Engineer: The target is a bacterial Schlafen AlbA-2 domain-containing protein, possibly just one domain of it.

Its sequence is: MTPELVRELIARGEALTLEFKGEERRQLSENDLVETVVCMANRPTQEMGYVLIGVEDDGRVTGARPRDAGGIDPLRIQALIANRTRPSLSCRVWVVELEGKPVLVIEVPRSCKDLCVRVRV

The starting minibinder is: SRKELLRQYRRRARKVHRDYLDRLIRSGDFDPDEIDPNSDAYIDMAKRIDRAYAYYQYKLKNA

Predicted complex (target, then binder):
């Protein structure tokens, strides 16, 4: 995942396969993050889905808030999603820097057999 | 607008997922490792997701 690809996604705008989640005002909770990914996984379309955290509703890049020791660990986000979903979702996760700000990119495969649901820990 | 219709669809879909989880918690049948796709609650959730998408498509066609 490259900054150029992420800029192209942002320029396309939100769609069934692309959701922006801004953290300018406050950090997205873990429950809200997993819920967003679950809804993307249950989309009706076959194309790969993406959730961009650190991008506001209007497409402004404001950055994802740090979660771990002043940073963001994509493997921790991947594990969070896998542990909190049934059937378990294996998402690819990147942190991509745009305009000096981190954007958390979550690639969400479509749940084809059963609807994905969020589970409580 | 198309953007607002997408947001309405997402809000409805999220509510359906939350209602499913809340229903399981209230009924006492919640087991994080034993989600049953054949249960009435799961089937109802699936139907409501399908309806939310069908309504979104209808509104796009007629916007």
């Amino acid at each position: 995942m490259t900054p150029e690809l992420v800029r192209e996604l942002i320029a396309r705008g939100e769609a069934l396969t692309l959701e922006f989640k801004g953290e300018e005002r406050r950090q997205l909770s873990e429950n809200d993050l997993v819920e967003t990914v679950v809804c993307m996984a249950n989309r009706p379309t076959q194309e790969m889905g993406y959730v961009l955290i650190g991008v506001e509703d209007d497409g402004r890049v404001t950055g994802a808030r740090p979660r771990d020791a002043g940073g963001i660990d994509p493997l921790r986000i991947q594990a969070l999603i896998a542990n909190r979903t049934r059937p378990s979702l294996s998402c690819r996760v990147w942190v991509v820097e745009l305009e000096g700000k981190p954007v958390l990119v979550i690639e969400v495969p479509r749940s084809c057999k059963d609807l994905c649901v969020r589970v409580r820990v | 607008s198309r953007k607002e219709l997408l947001r309405q669809y997402r809000r409805r879909a999220r509510k359906v997922h939350r209602d499913y989880l809340d229903r399981l918690i209230r009924s006492g049948d919640f087991d994080p490792d034993e989600i049953d796709p054949n249960s009435d609650a799961y089937i109802d959730m699936a139907k409501r997701i399908d309806r939310a998408y069908a309504y979104y498509q209808y509104k796009l066609k007629n916007a």

What does the site look like?

Analyst: The target presents an acidic patch at E14, E19, E35 and D57, nonpolar side chains at L16, L115, V117 and V119, and arginines including R86 and R120. The binder meets these with two helices and the loop between them. Every structure and binding effect here is inferred by computation, not measured.

Engineer: Taking the starting design as the current lead, is predicted binding diminished by the binder change R10D?

Analyst: Yes, greatly. R10, in the first helix, forms salt bridges with the target's E14 and E19 and hydrogen-bonds to the backbone at A15 and L18. Aspartate gives these up and puts a negative charge beside E19. That repulsion probably contributes, and a new salt bridge to the target's R43 does not make up the loss.

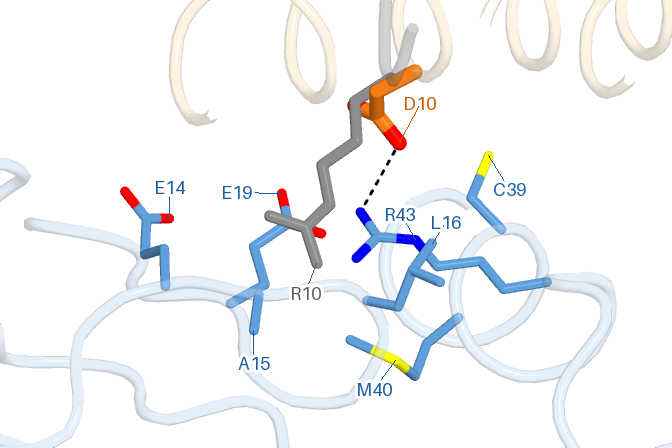
R10D near the target's E14, E19 and R43, with the old side chain gray, the new one orange and target residues blue. Throughout, dashed lines are the polar contacts of just the one model drawn; the text follows the consensus of the predictions, so the two can differ.

Engineer: Were the binder to carry Q8A and I35V, how would it fare?

Analyst: Likely far worse than the current lead. Position 8, in the first helix, has no stable contact either way, and valine in the loop touches the target's R86 and V117 just as isoleucine does. The binder's H17 trades its hydrogen bond with the target's N42 for contacts with V117 and R118. None of this clearly explains so large a drop, or says which change causes it.

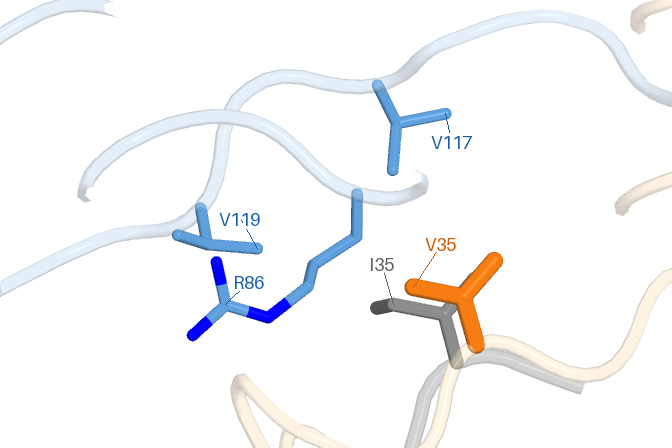
I35V with the target's R86, V117 and V119.

Engineer: If R10L and Y56D were made, would binding suffer?

Analyst: Yes, it is predicted to suffer badly, and the design has no reliable placement on the target. Leucine cannot make R10's polar bonds, while aspartate replaces a second-helix ring that rests on the target's L16. Either loss could matter.

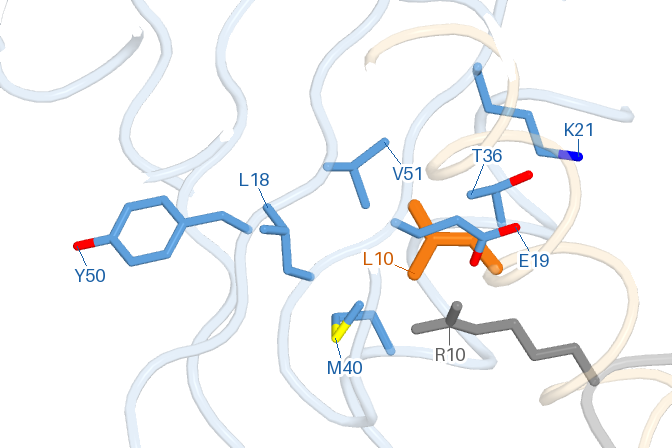
R10L, laid onto the earlier design's pose, near the target's L18, E19 and K21.

Engineer: Can the R14L design out-bind the current lead?

Analyst: No, it is predicted to fall far short. Leucine keeps this first-helix position against the target's E35 and C39 but loses the salt bridge to E19. In this design, that bridge seems to be worth more than relief from the like charge of the target's K21.

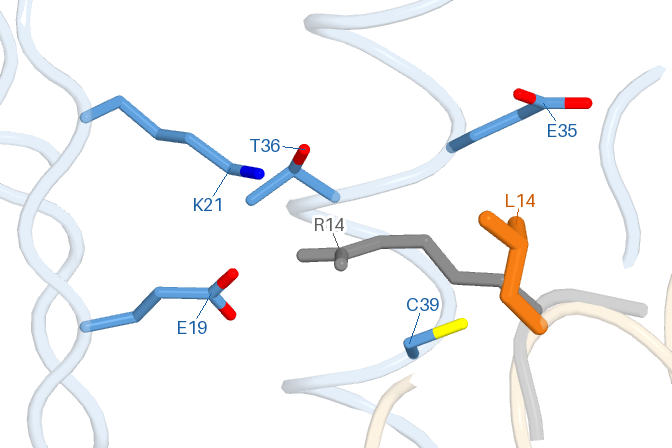
R14L among the target's E19, K21, E35 and C39.

Engineer: Is predicted binding diminished with R14Y?

Analyst: Yes, it is. Tyrosine also gives up the E19 bridge, and it touches only the target's E35. The binder shifts, gaining bonds to the target's E14, while its H17 loses hold of V38 and N42. The bulky ring may be awkward to accommodate.

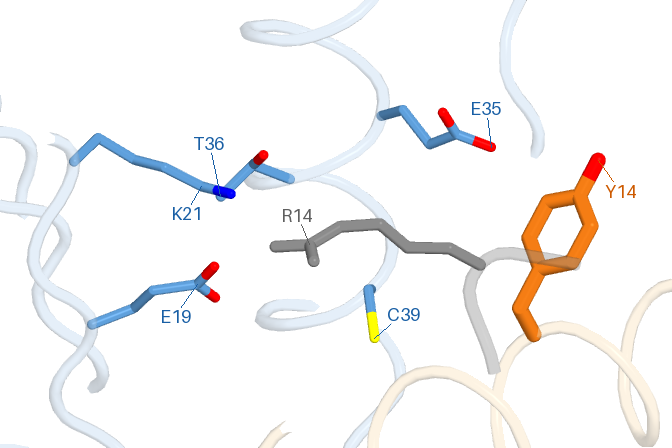
R14Y among the target's E19, K21, E35 and C39.

Engineer: How would a binder carrying I25Q fare?

Analyst: Likely on par with the current lead, so the change is not kept. I25, late in the first helix, only grazes the target's R120. Glutamine lies against it and adds a hydrogen bond, which may gain little because both partners could bond to water instead.

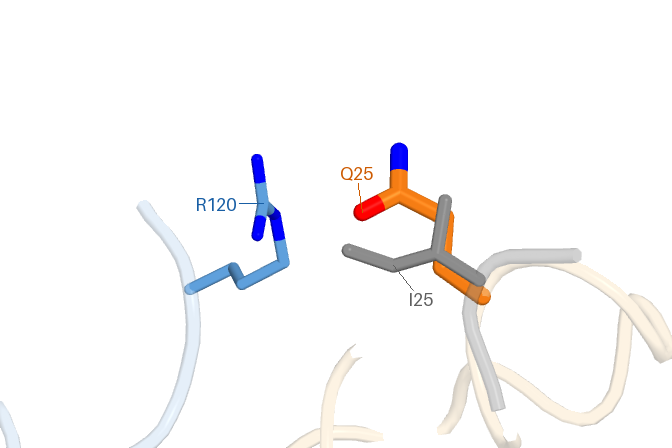
I25Q beside the target's R120.

Engineer: Would binding suffer with Y20I?

Analyst: Yes, severely, by the prediction. Y20 reaches from the first helix to the target's V117, whereas the shorter, branched isoleucine makes no lasting contact. The ring's reach and broad surface probably help cover this nonpolar spot.

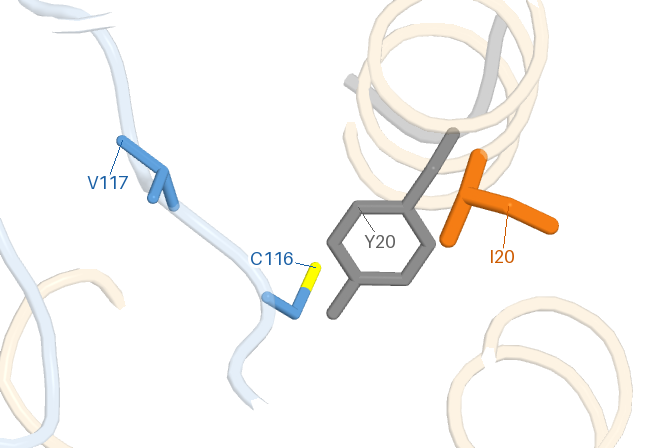
Y20I near the target's C116 and V117.

Engineer: Can F30W out-bind the current lead?

Analyst: No, it ties in the prediction and is set aside. F30, in the loop, lies against the target's V119 and R120. Tryptophan keeps only R120, so a larger ring brings no evident benefit.

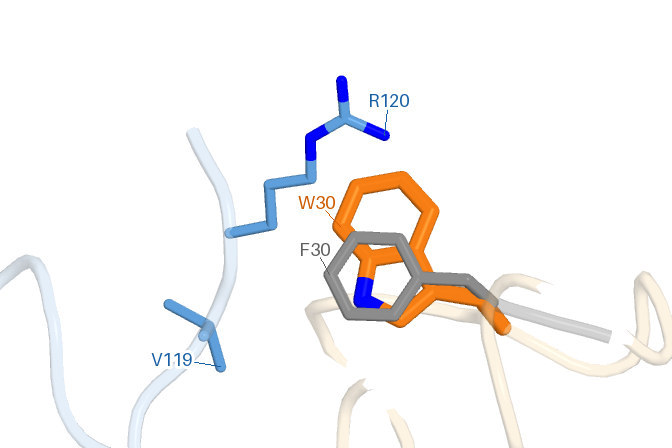
F30W beside the target's V119 and R120.

Engineer: Is binding diminished in the I49L design?

Analyst: No, it is predicted to be enhanced, and this becomes the current lead. I49, in the second helix, has no consistent contact, but leucine reaches the target's L115. Branching farther from the backbone probably lets the same atoms fit better against that nonpolar side chain, although the binder's Y53 loses touch with the target's L16.

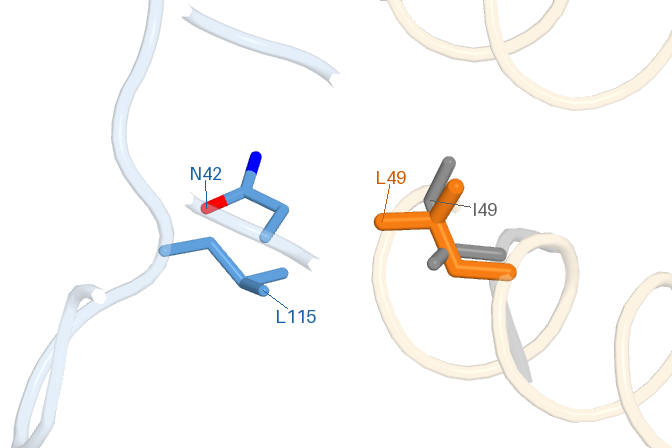
I49L near the target's N42 and L115.

Engineer: Were that binder also to carry A13Q and F30Y, how would it fare?

Analyst: Likely better, so both changes join I49L in the current lead. A13, in the first helix, hardly reaches the target's C39, while glutamine rests on it and hydrogen-bonds to its backbone. In the loop, tyrosine trades contact with the target's V119 for R120 and bonds to the backbone at R118 and R120, which phenylalanine's ring cannot do. Either change could supply the gain. Meanwhile, the binder's R14 loses its E19 salt bridge and its contact with C39.

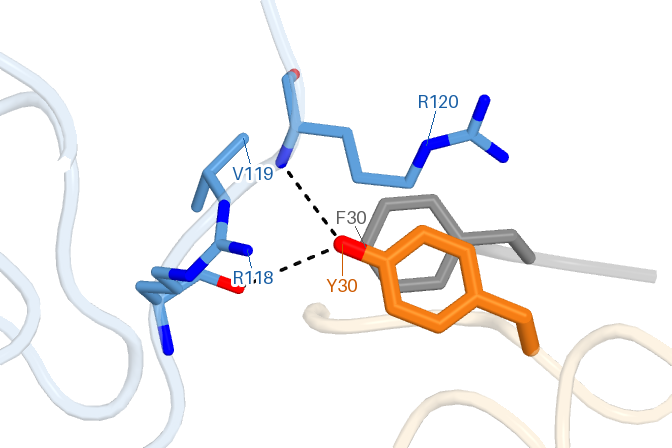
F30Y with the target's R118, V119 and R120.

Engineer: If R14L and R51A were made now, would binding suffer?

Analyst: No, it is expected to hold steady, and the current lead stays. Leucine touches the target's E35 and C39, and position 51 in the second helix has no stable contact either way. R14L is costly in the starting design, but here arginine no longer bridges to E19, so there may be less to lose. A contribution from R51A cannot be excluded.

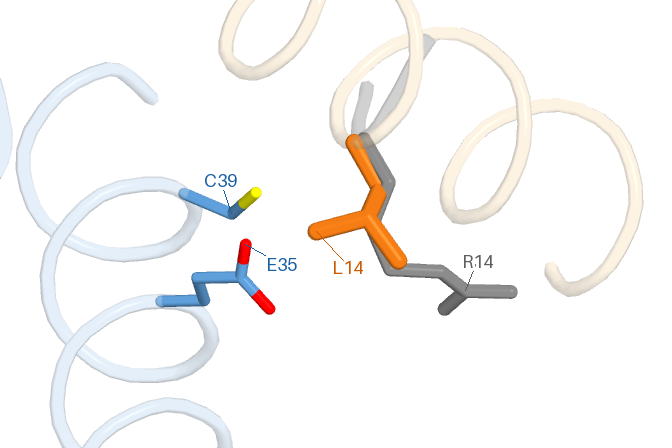
R14L against the target's E35 and C39.

Engineer: Can a design with R10A and I35Y out-bind the current lead?

Analyst: No, the prediction is a tie, so neither is kept. Alanine loses all of R10's contacts. In the loop, tyrosine leaves the target's V117 for R86, P87 and D114, hydrogen-bonding to D114, and the binder's R14 regains its bridge to E19. These gains may offset the loss, and alanine avoids the repulsion that aspartate brings. R10 is therefore replaceable in at least this setting.

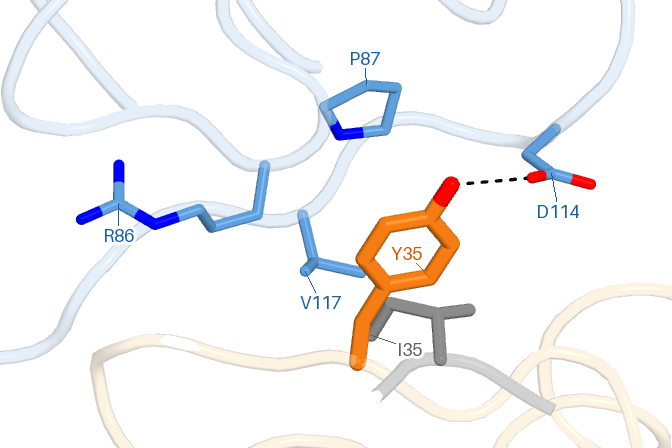
I35Y among the target's R86, P87, D114 and V117.

Engineer: Is predicted binding diminished by N38K?

Analyst: No, nor is it enhanced, and the current lead stands. Neither side chain at this loop position settles against the target, so the added charge has no apparent partner there.

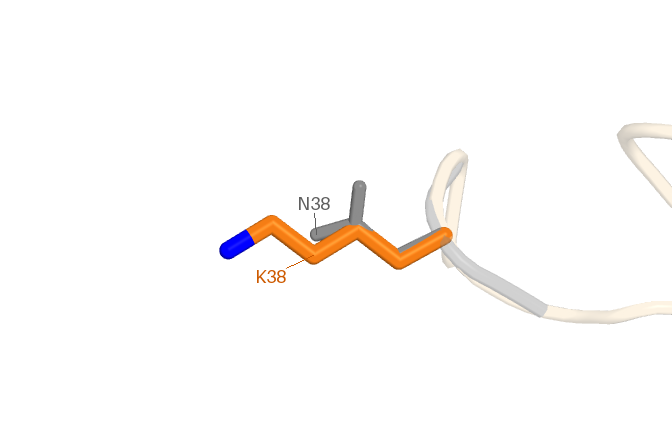
N38K, with no target residue close enough to be drawn.

Engineer: How would the binder fare with D36N?

Analyst: Likely about the same, and the change is dropped. This loop position makes no lasting contact, charged or neutral. The binder's neighboring I35 slips off the target's V117 without an evident cost.

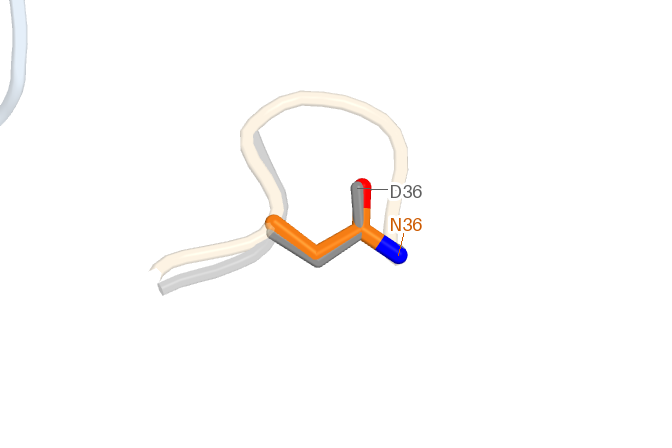
D36N, with no target residue near enough to show.

Engineer: If R2W and H17D were made, would binding suffer?

Analyst: Yes, it is predicted to weaken. Both sit in the first helix. Tryptophan loses R2's hydrogen bond to the backbone of the target's E14. H17 rests on the target's C39 and bonds to N42, whereas the shorter aspartate only brushes V38 and R118. The binder's K3 also loses the target's D57. New salt bridges from the binder's R14 to E19 and E35 do not make up the difference, and neither change can be singled out.

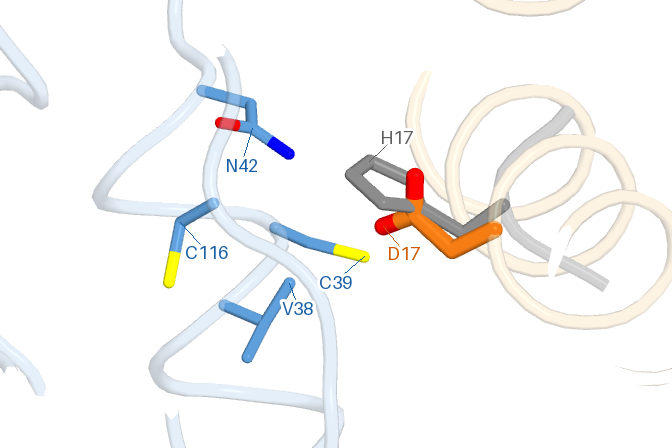
H17D near the target's V38, C39 and N42.

Engineer: Can R12Q with R14L out-bind the current lead?

Analyst: No, they are predicted to tie. Position 12, in the first helix, has no steady partner before or after, and leucine again lies against the target's E35 and C39. Seeing this with a different companion change supports the inference that R14 matters less once its E19 bridge is gone.

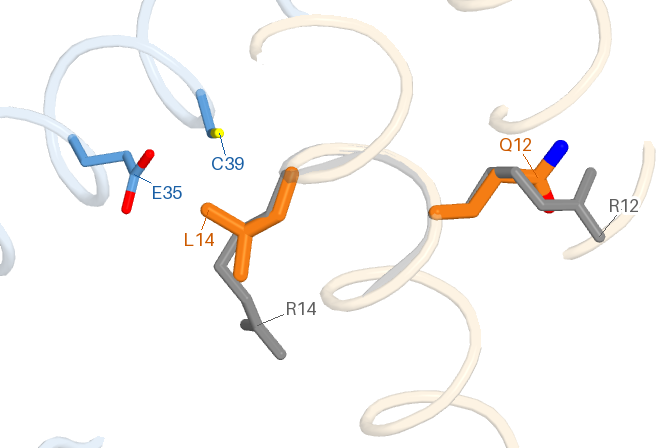
R14L and R12Q, with the target's E35 and C39.

Engineer: Which design comes out best overall?

Analyst: The one carrying A13Q, F30Y and I49L. It is predicted to bind far better than the start, with a confidently modelled interface.

Its sequence is: SRKELLRQYRRRQRKVHRDYLDRLIRSGDYDPDEIDPNSDAYIDMAKRLDRAYAYYQYKLKNA

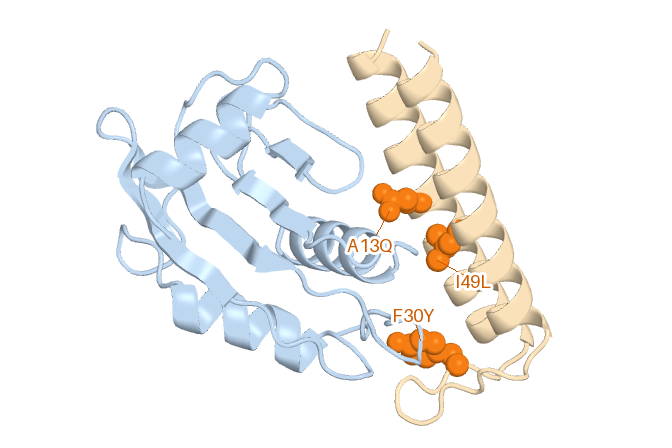
The whole final complex, with the target pale blue, the binder pale orange and the side chains that differ from the start as orange spheres.

Engineer: What does this target want from a binder?

Analyst: The predictions favor a positively charged first helix facing the target's acidic patch, with the binder's K3 and R7 at D57, R10 at E14 and E19, and R18 at E35. They favor keeping the binder's H17, since several weaker designs lose its bond to the target's N42.

They also favor nonpolar cover, with the binder's Y20 on the target's V117, leucine at binder position 49 joining Y42 and M45 on L115, and L6, Y9 and Y53 on L16. Glutamine at binder position 13 and tyrosine at 30 are favored as a pair, both bonding to the target's backbone.

In the binder, they argue against a negative charge at 10, isoleucine in place of the ring at 20, and replacing R14 while it bridges to the target's E19. The pairs Q8A with I35V, R10L with Y56D, and R2W with H17D are also disfavored. The changes tried at 25, 36 and 38 make little predicted difference.